# Design review: a nanobody against a Fibrobacter succinogenes major paralogous domain-containing protein from Reichenbachiella

The target is a Fibrobacter succinogenes major paralogous domain-containing protein from Reichenbachiella; the chain shown may be one domain of it. Nothing here has been measured in a laboratory: structures and outcomes alike are computed.

Target sequence: MKAVLTLFVTILISTPQLYAQETNGIFFDPRDGQEYETVFIELELEGGVSITKEWMAQNLNYASEGSYCYNNYEEYCDTFGRLYTWAGALEACPAGWHMTVDAEWEAMTNKHGGKKSAGATFKEGGESGLNLLMAGFGEPNGAYIDVGVNGYYWKRKNLNDQAPGLITIHNGVDYFTDDHINASHRNSIRCVRND

The site combines a helical stretch (Glu75, Tyr76, Asp78, Thr79, Phe80), a strand (Gln34 to Glu37) and loops that include Gln58, Glu124 to Glu127, Val147 and Asn171. It therefore offers a greasy patch around Tyr76, Phe80 and Val147, with acidic side chains nearby.

The binder is a nanobody, numbered sequentially along the chain, as is the target.

Starting design: QVQLQESGGGLVQAGGSLRLSCAASGSIASFNSVGWYRQAPGKQREFVAISLKSPPIYAGSVKGRFTISRDNAKNTVYLQMNSLEPEDTAVYYCNVQRKRRRYWGQGTQVTVSA

The predicted pose of the binder on its target:
């Protein structure tokens, strides 16, 4: 009976400890006053350097040119954040933040067990704390597809590259994929605080 | 701060039904969304259903079998689960969103025997 729990917690866990712990923060976007929960994650980046990165733990929801709500319902934006064309996405993260880059995703992937399993940890309620949502995507013709099925997240190769990249997560499976990229599609954004 | 308590889990044979409940502190009418997630043994948590002001959204594996609903007067969210299969065995968690923050319950175990 009890010994099970004592063990913990699942033991939890741990990391190290009694409570599952990721350090969390809150960011208020000065452009529109919206708040975003954030998570601080220690990552080992290229070159073996460990650094703590602050990630938004929610999809960006800043209303700007090139941004849309799924099926044009505002409540979808309230829940899933907005979907952005690539052109809109390039300028969407607030000052002091950037759209995710390959090195960040690679480090997260390595931290969470590699490409075949890390995607499960990235999803809502997963161990990574990113809480990626299955927000679907939008097409230029105004169709919206895959809410509850897949989440599609813009990324850049690096901060100096403006070519679009994409990470796709899938409900019910442990992996994530790099998918075919259409810059006119409307996809989600996660922002990371600049170093 | 929102507190959530799930109930209604248990052991059921394949083909059976259960109704899960999630009691919330505070008014559920004020939440942006309410939803259910589940975590099977050895797997990460996965989306099951979410209720918005628009029509609910369901994971493909449960669509047509599960129904999410709310009772605002009782501050309670429900998940009606019909035609249960052994693959539905998991701990089921209630989740709500209020003002951009998400809150989780502690979960209730559902076990579906063949």
């Amino acid at each position: 009976m009890k010994a099970v729990l004592t063990l913990f917690v699942t033991i939890l866990i741990s990391t190290p400890q009694l409570y599952a712990q990721e350090t969390n923060g809150i960011f208020f976007d000065p452009r529109d006053g919206q708040e975003y929960e954030t998570v601080f994650i220690e990552l080992e980046l290229e070159g073996g350097v460990s650094i703590t990165k602050e990630w938004m733990a929610q999809n960006l929801n800043y209303a700007s040119e090139g941004s849309y709500c799924y099926n044009n319902y505002e409540e979808y934006c309230d829940t899933f954040g907005r979907l952005y064309t690539w052109a809109g996405a390039l300028e969407a993260c607030p000052a002091g933040w950037h759209m995710t880059v390959d090195a960040e995703w690679e480090a997260m992937t390595n931290k969470h067990g590699g490409k075949k399993s890390a995607g499960a940890t990235f999803k809502e309620g997963g161990e990574s704390g990113l809480n990626l949502l299955m927000a679907g995507f939008g097409e230029p013709n105004g169709a919206y597809i895959d809410v509850g099925v897949n989440g599609y997240y813009w990324k850049r190769k690096n901060l100096n590259d403006q070519a679009p990249g994409l990470i796709t997560i899938h409900n019910g499976v442990d992996y994530f994929t790099d998918d075919h990229i259409n810059a006119s599609h409307r996809n989600s954004i996660r922002c990371v605080r600049n170093d | 701060q929102v507190q959530l308590q799930e109930s209604g889990g248990g052991l059921v044979q394949a083909g059976g039904s259960l109704r899960l409940s999630c009691a919330a502190s505070g008014s559920i009418a004020s939440f942006n969304s309410v939803g259910w997630y589940r975590q099977a043994p050895g797997k990460q948590r996965e989306f099951v259903a979410i209720s918005l002001k628009s029509p609910p959204i369901y994971a493909g594996s449960v669509k047509g079998r599960f129904t999410i609903s709310r009772d605002n007067a009782k501050n309670t969210v429900y998940l009606q689960m019909n035609s249960l299969e052994p693959e539905d065995t998991a701990v089921y968690y209630c989740n709500v969103q209020r003002k951009r923050r998400r809150y989780w319950g502690q979960g209730t175990q559902v076990t579906v025997s063949a």

In the starting model, the binder's second loop (CDR2) lies on the helix: Leu52 and Ile57 pack there, and Ser54 meets Glu75. The third loop (CDR3) brings a run of arginines. Arg100 reaches Glu35 and Gln58, Arg101 pairs with Glu35, and Arg102 pairs with Glu124. Framework residues Tyr37, Gln44, Arg45, Phe47 and Trp104 complete the contact. This design is the first baseline.

## Lysine in place of Ile50, glutamine in place of Ile57

With both CDR2 mutations, this candidate is predicted to weaken binding severely, and the baseline stays. Ile57 had packed against the target's Tyr76, Phe80 and Val147, while Ile50 only grazed Thr79. With the polar pair, the model finds no dependable placement. Probably a charged and a polar side chain suit this greasy patch poorly, though the two effects cannot be separated.

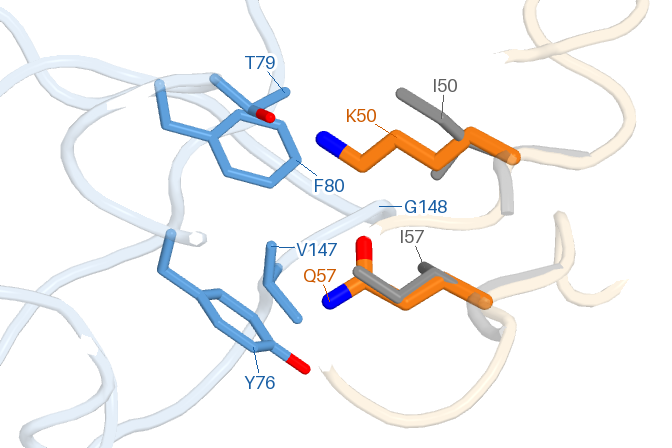
Lysine in place of Ile50 and glutamine in place of Ile57, laid onto the earlier pose near target residues Tyr76, Thr79, Phe80, Val147 and Gly148; old side chains are gray, new ones orange and the target's blue. Here and below, any dashes link polar atoms that lie close in one sampled model; the description keeps to bonds found in a majority of the models.

## Lysine in place of Arg98

This CDR3 mutation is predicted to be tolerated: the candidate ranks level with the baseline, which is kept. Neither Arg98 nor its replacement holds a steady contact with the target, and positive charge is preserved. That fits a neutral result, even though the binder's Ser54 loses its packing on Tyr76.

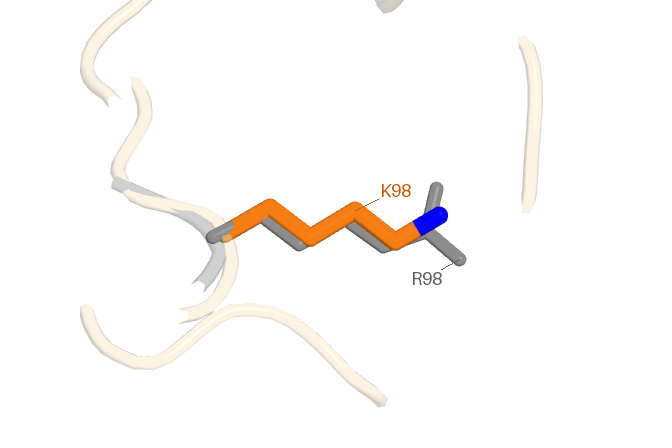
Lysine in place of Arg98, with no target residue close enough to be drawn.

## Tyrosine in place of Arg102

The calculation strongly disfavors this candidate, so the baseline is unchanged. Arg102, in CDR3, had packed on the target's Glu124 and formed a salt bridge with it. Tyrosine has no positive charge to offer that acid, a likely reason why the modelled complex loses its well-defined arrangement.

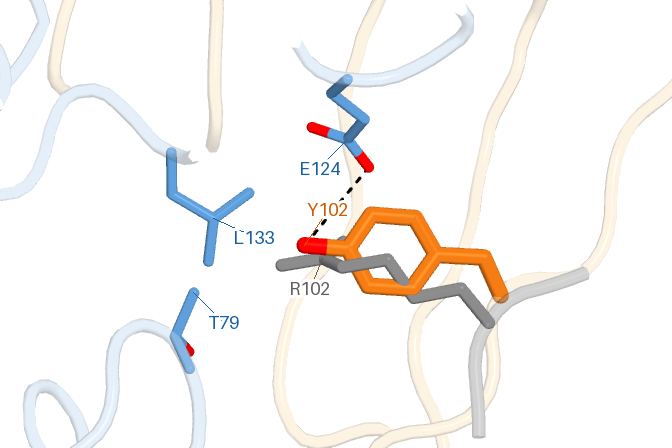
Tyrosine in place of Arg102, near target residues Thr79, Glu124 and Leu133.

## Tryptophan in place of Arg101

The candidate comes out behind in the prediction, by a plain margin, and is not carried forward. Tryptophan still packs on the target's Ile26 and Glu37, as Arg101 did, but the salt bridge with Glu35 is gone. Elsewhere, Arg100 loses its hydrogen bond to the backbone of Glu35, and Gln44 its packing on Thr121. The likely lesson is that aromatic bulk does not replace a positive charge here.

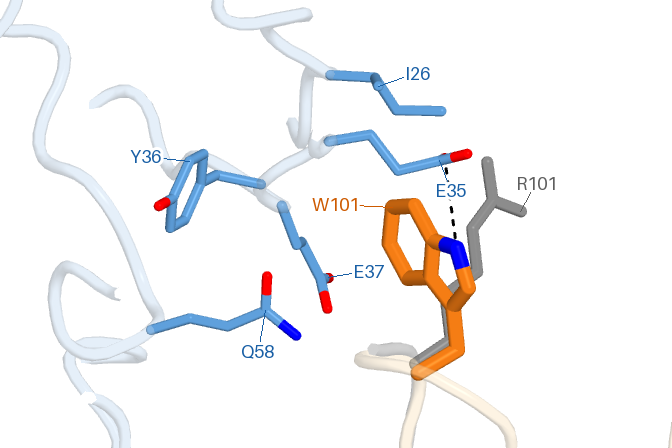
Tryptophan in place of Arg101, near target residues Ile26, Glu35, Tyr36, Glu37 and Gln58.

## Lysine in place of Arg98, lysine in place of Arg102

This double candidate ranks higher than the baseline and replaces it. Lys98 remains clear of the target, while Lys102 keeps both the packing and the salt bridge with Glu124. Arg100 gives up its packing on Gln58. Since the change at 98 was neutral alone, the change at 102 may supply the gain, but it was not tested by itself. The contacts show only that lysine preserves the pairing, not why it should be better.

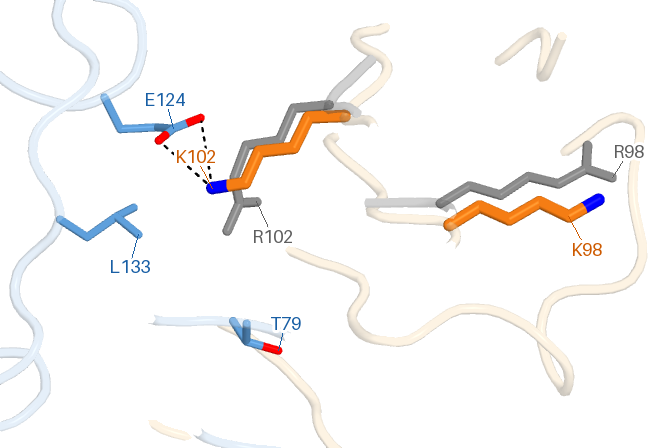
Lysines in place of Arg98 and Arg102, near target residues Thr79, Glu124 and Leu133.

## Alanine in place of Ser54, tyrosine in place of Ile57

Together, these CDR2 mutations are predicted to be highly damaging, and the baseline holds. Ser54 had made two hydrogen bonds to the target's Glu75, one through its backbone; Ala54 keeps only the packing on Tyr73 and Tyr76. Tyr57 gains a hydrogen bond to Asn71 but loses Phe80. Arg100 also loses its contacts with Glu35, while Asn32 and Tyr37 pick up new ones. Lost polar contacts at 54 and a poorer greasy fit at 57 may both matter; the pair does not say which dominates.

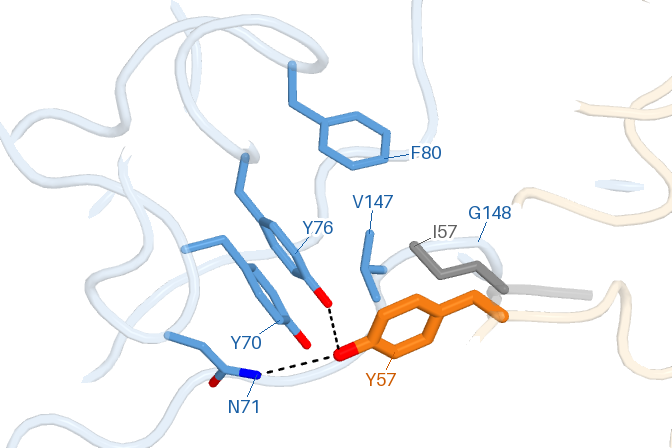
Tyrosine in place of Ile57, near target residues Tyr70, Asn71, Tyr76, Phe80, Val147 and Gly148.

## Isoleucine in place of Lys102

Binding is predicted to weaken greatly, and the baseline stands. Lys102 had paired with the target's Glu124; isoleucine cannot, and no reliable pose remains. As with tyrosine at this position, the missing positive charge is the simplest explanation.

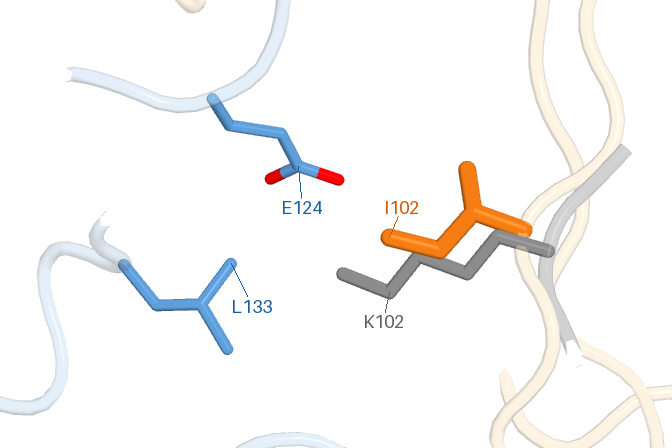
Isoleucine in place of Lys102, near target residues Glu124 and Leu133.

## Glycine in place of Pro55

The calculation favors this CDR2 mutation, and the candidate becomes the baseline. Pro55 had only brushed the target's Tyr76, and Gly55 touches nothing steadily. The changes lie elsewhere: Lys43 forms a salt bridge with Asp174 and Leu52 packs on Glu75, while Ser54 loses Tyr76. The new charge pair may help, but the contacts do not establish how glycine brings it about.

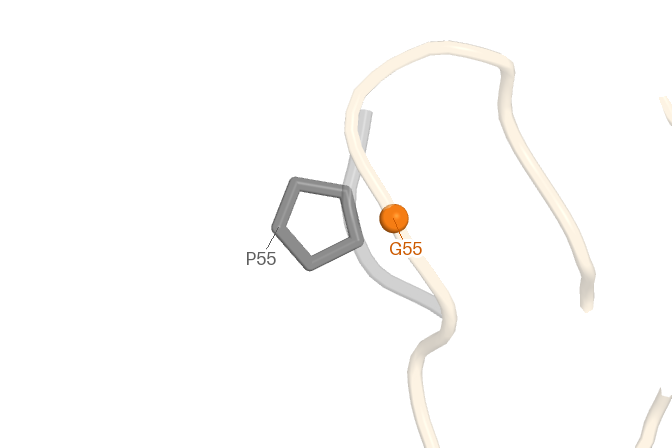
Glycine in place of Pro55, with no target residue close enough to be drawn.

## Glycine in place of Arg100

This candidate falls far behind in the prediction, leaving the baseline in place. Arg100 had packed on the target's Glu35 and Tyr36, with a side-chain hydrogen bond to the backbone of Glu35 and a backbone hydrogen bond to Gln58. Glycine retains only a faint touch on Gln58. Removing the whole side chain plausibly accounts for the loss.

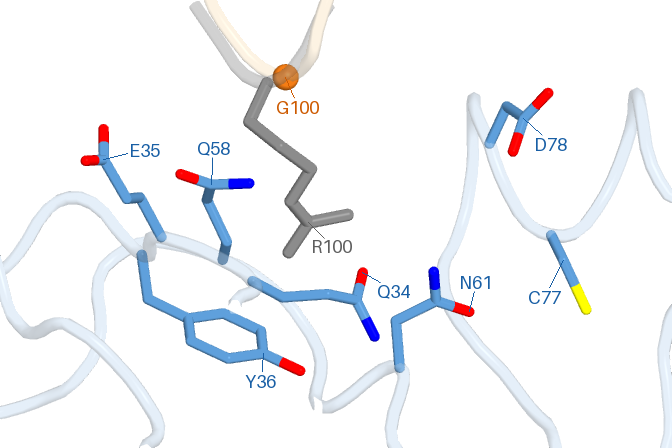
Glycine in place of Arg100, near target residues Gln34, Glu35, Tyr36, Gln58, Asn61, Cys77 and Asp78.

## Lysine in place of Arg100, glycine in place of Lys102

The pair ranks much lower than the baseline and is set aside. The model cannot place it reliably, so both the Arg100 contacts with Glu35, Tyr36 and Gln58 and the Lys102 pairing with Glu124 are in doubt. Glycine at 102 removes a charge that the target's acid appears to need; whether lysine would serve at 100 remains open.

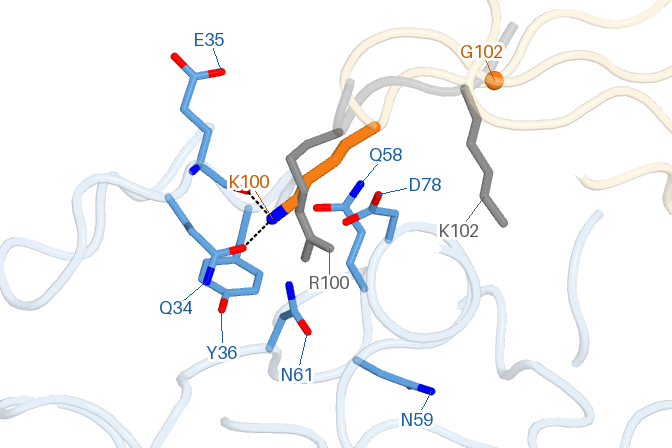
Lysine in place of Arg100 and glycine in place of Lys102, near target residues Gln34, Glu35, Tyr36, Gln58, Asn59, Asn61 and Asp78.

## Serine in place of Asn32, serine in place of Arg100

These mutations, in CDR1 and CDR3, are together predicted to be severely damaging; the baseline remains. Ser100 keeps hydrogen bonds to Glu35 and Gln58 but loses packing on Tyr36. At 32, a light touch on Glu75 disappears. Those losses look modest for so large a drop. The missing positive charge at 100, beside Glu35, may contribute, but the contacts do not settle it.

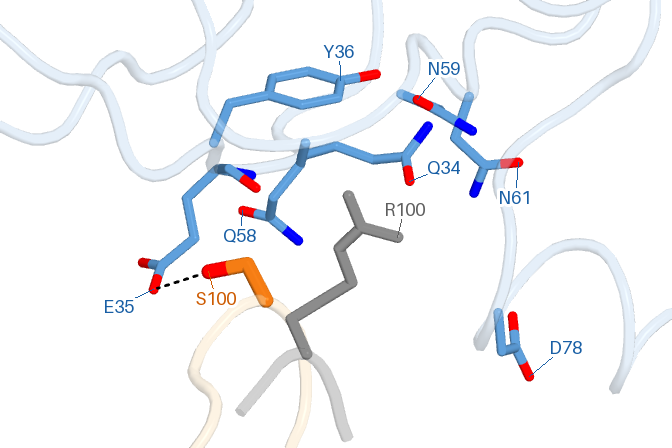
Serine in place of Arg100, near target residues Gln34, Glu35, Tyr36, Gln58, Asn59, Asn61 and Asp78.

## Isoleucine in place of Leu52

This candidate comes out ahead in the prediction and is the new baseline. Ile52 packs on the same target residues as Leu52 did: Glu75, Tyr76 and Thr79. Ser54 regains packing on Glu75 and Tyr76, while backbone hydrogen bonds from Phe47 to Asn171 and from Lys53 to Glu75 vanish. With gains and losses mixed, the contacts do not explain the preference.

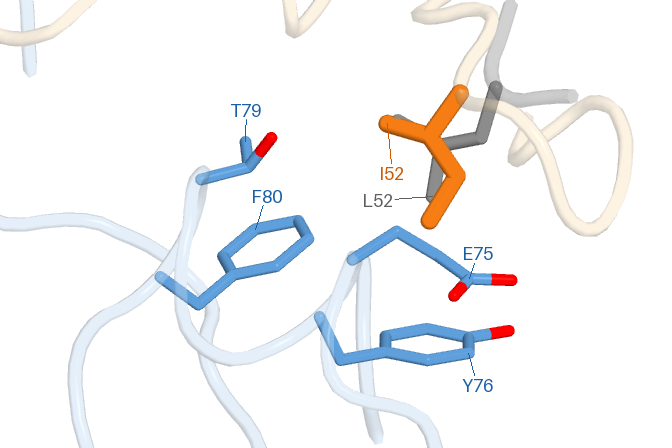
Isoleucine in place of Leu52, near target residues Glu75, Tyr76, Thr79 and Phe80.

## Asparagine in place of Ser33, methionine in place of Ala59

The combination is disfavored by the calculation, plainly though not drastically, and goes no further. Asn33 gains a hydrogen bond to the target's Thr79, and Tyr37 gains one to Glu124. Met59 still only skims Gly148 and Asn171, despite its greater size. Nothing in the contacts explains the decline, a reminder that added hydrogen bonds do not guarantee a better prediction.

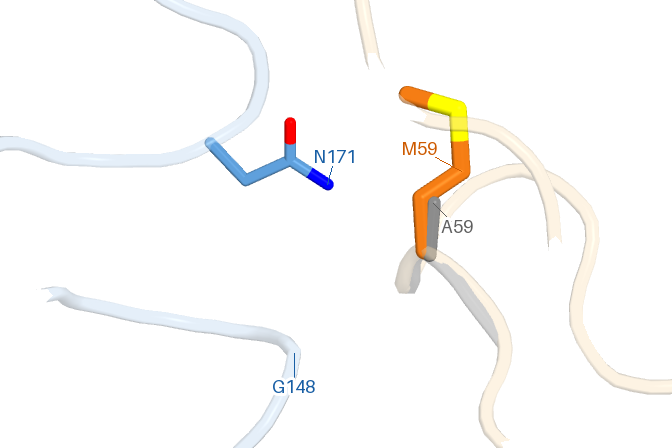
Methionine in place of Ala59, near target residues Gly148 and Asn171.

## Glutamate in place of Ile50, valine in place of Ile57

Predicted binding drops sharply with this pair, and the baseline is retained. Ile50 had lightly touched Thr79 and Phe80, and Ile57 had packed on Phe80 and Val147; now no placement is trustworthy. A negative charge beside this greasy patch is a plausible cause, although valine's smaller size could add to it.

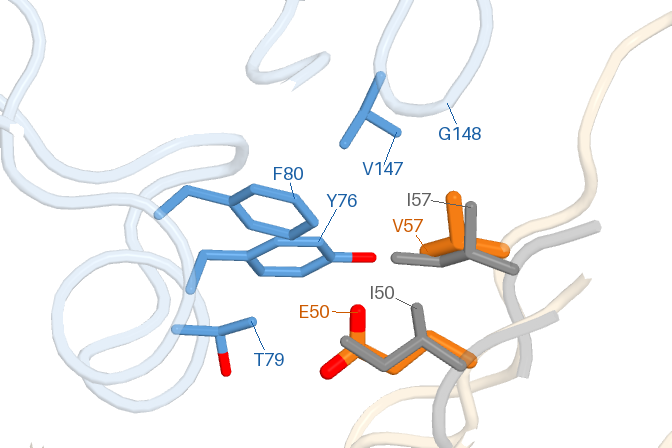
Glutamate in place of Ile50 and valine in place of Ile57, near target residues Tyr76, Thr79, Phe80, Val147 and Gly148.

## Tryptophan in place of Gln97

The candidate is predicted to bind far less well, so the baseline persists. Gln97, in CDR3, had used its side chain to hydrogen-bond the backbone of the target's Asp78. Tryptophan is much bulkier and cannot replace the amide group, which may be why the modelled pose becomes unreliable.

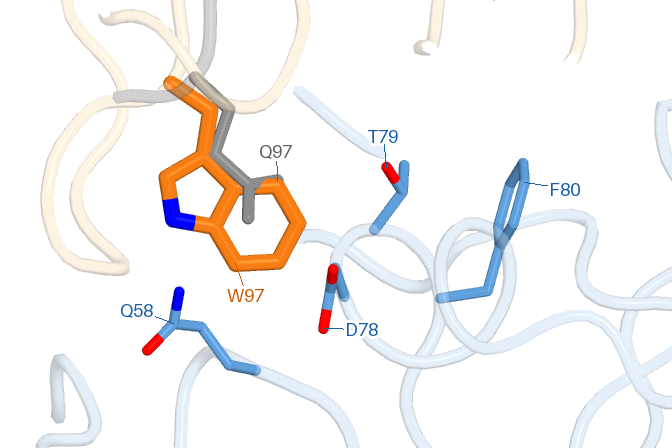
Tryptophan in place of Gln97, near target residues Gln58, Asp78, Thr79 and Phe80.

## Leucine in place of Ile52, glutamate in place of Lys102

This double candidate ranks far below the baseline and is not adopted. Leucine restores the earlier residue at 52, which had supported a sound pose, so glutamate at 102 is the likelier source of most of the damage. It would set a negative charge against the target's Glu124, where lysine had formed a salt bridge.

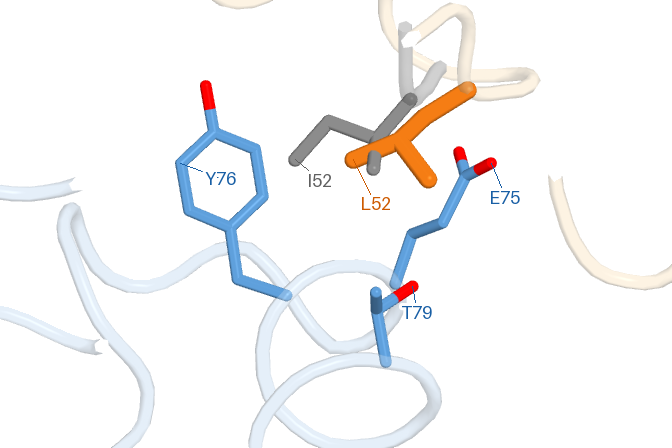
Leucine in place of Ile52, near target residues Glu75, Tyr76 and Thr79.

## The overall best design

The best design is the last baseline, carrying Ile52, Gly55, Lys98 and Lys102. It is predicted to bind far better than the starting design, with a confidently modelled interface.

Final design: QVQLQESGGGLVQAGGSLRLSCAASGSIASFNSVGWYRQAPGKQREFVAISIKSGPIYAGSVKGRFTISRDNAKNTVYLQMNSLEPEDTAVYYCNVQKKRRKYWGQGTQVTVSA

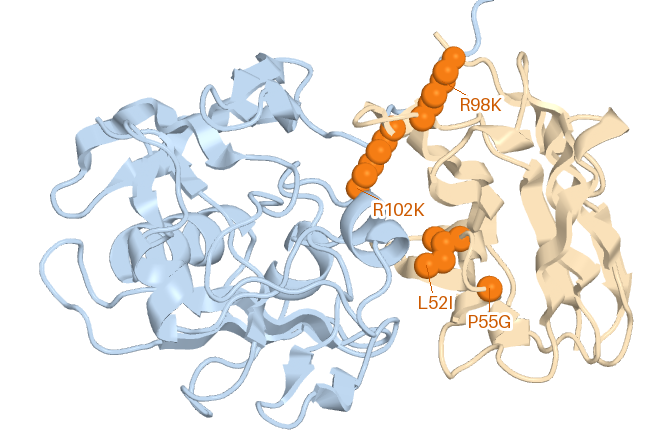
The whole final complex, with the target pale blue, the binder pale orange and the side chains that differ from the start as orange spheres.

## What this target wants from a binder

The predictions favor positive charge in CDR3 facing the target's acids. Position 102 needs a basic residue opposite Glu124: lysine serves well, while tyrosine and isoleucine each fail alone. Arginine is the safe choice at 100 and 101, near Glu35; lysine at 100 is unresolved because it was tried only alongside another mutation. Position 98 accepts either basic residue. At 97, glutamine's hydrogen bond to Asp78 is worth keeping, and tryptophan is best avoided.

In CDR2, the helix and the patch around Phe80 and Val147 favor compact, greasy side chains. Isoleucine is preferred over leucine at 52, and isoleucine is the prudent choice at 50 and 57, where every replacement lost ground, though always in pairs. Serine at 54 is worth keeping for its bonds to Glu75, with the same caution. Glycine is favored at 55, for reasons the contacts leave unclear.

Above all, avoid giving up positive charge opposite Glu124 or placing charge in the greasy patch.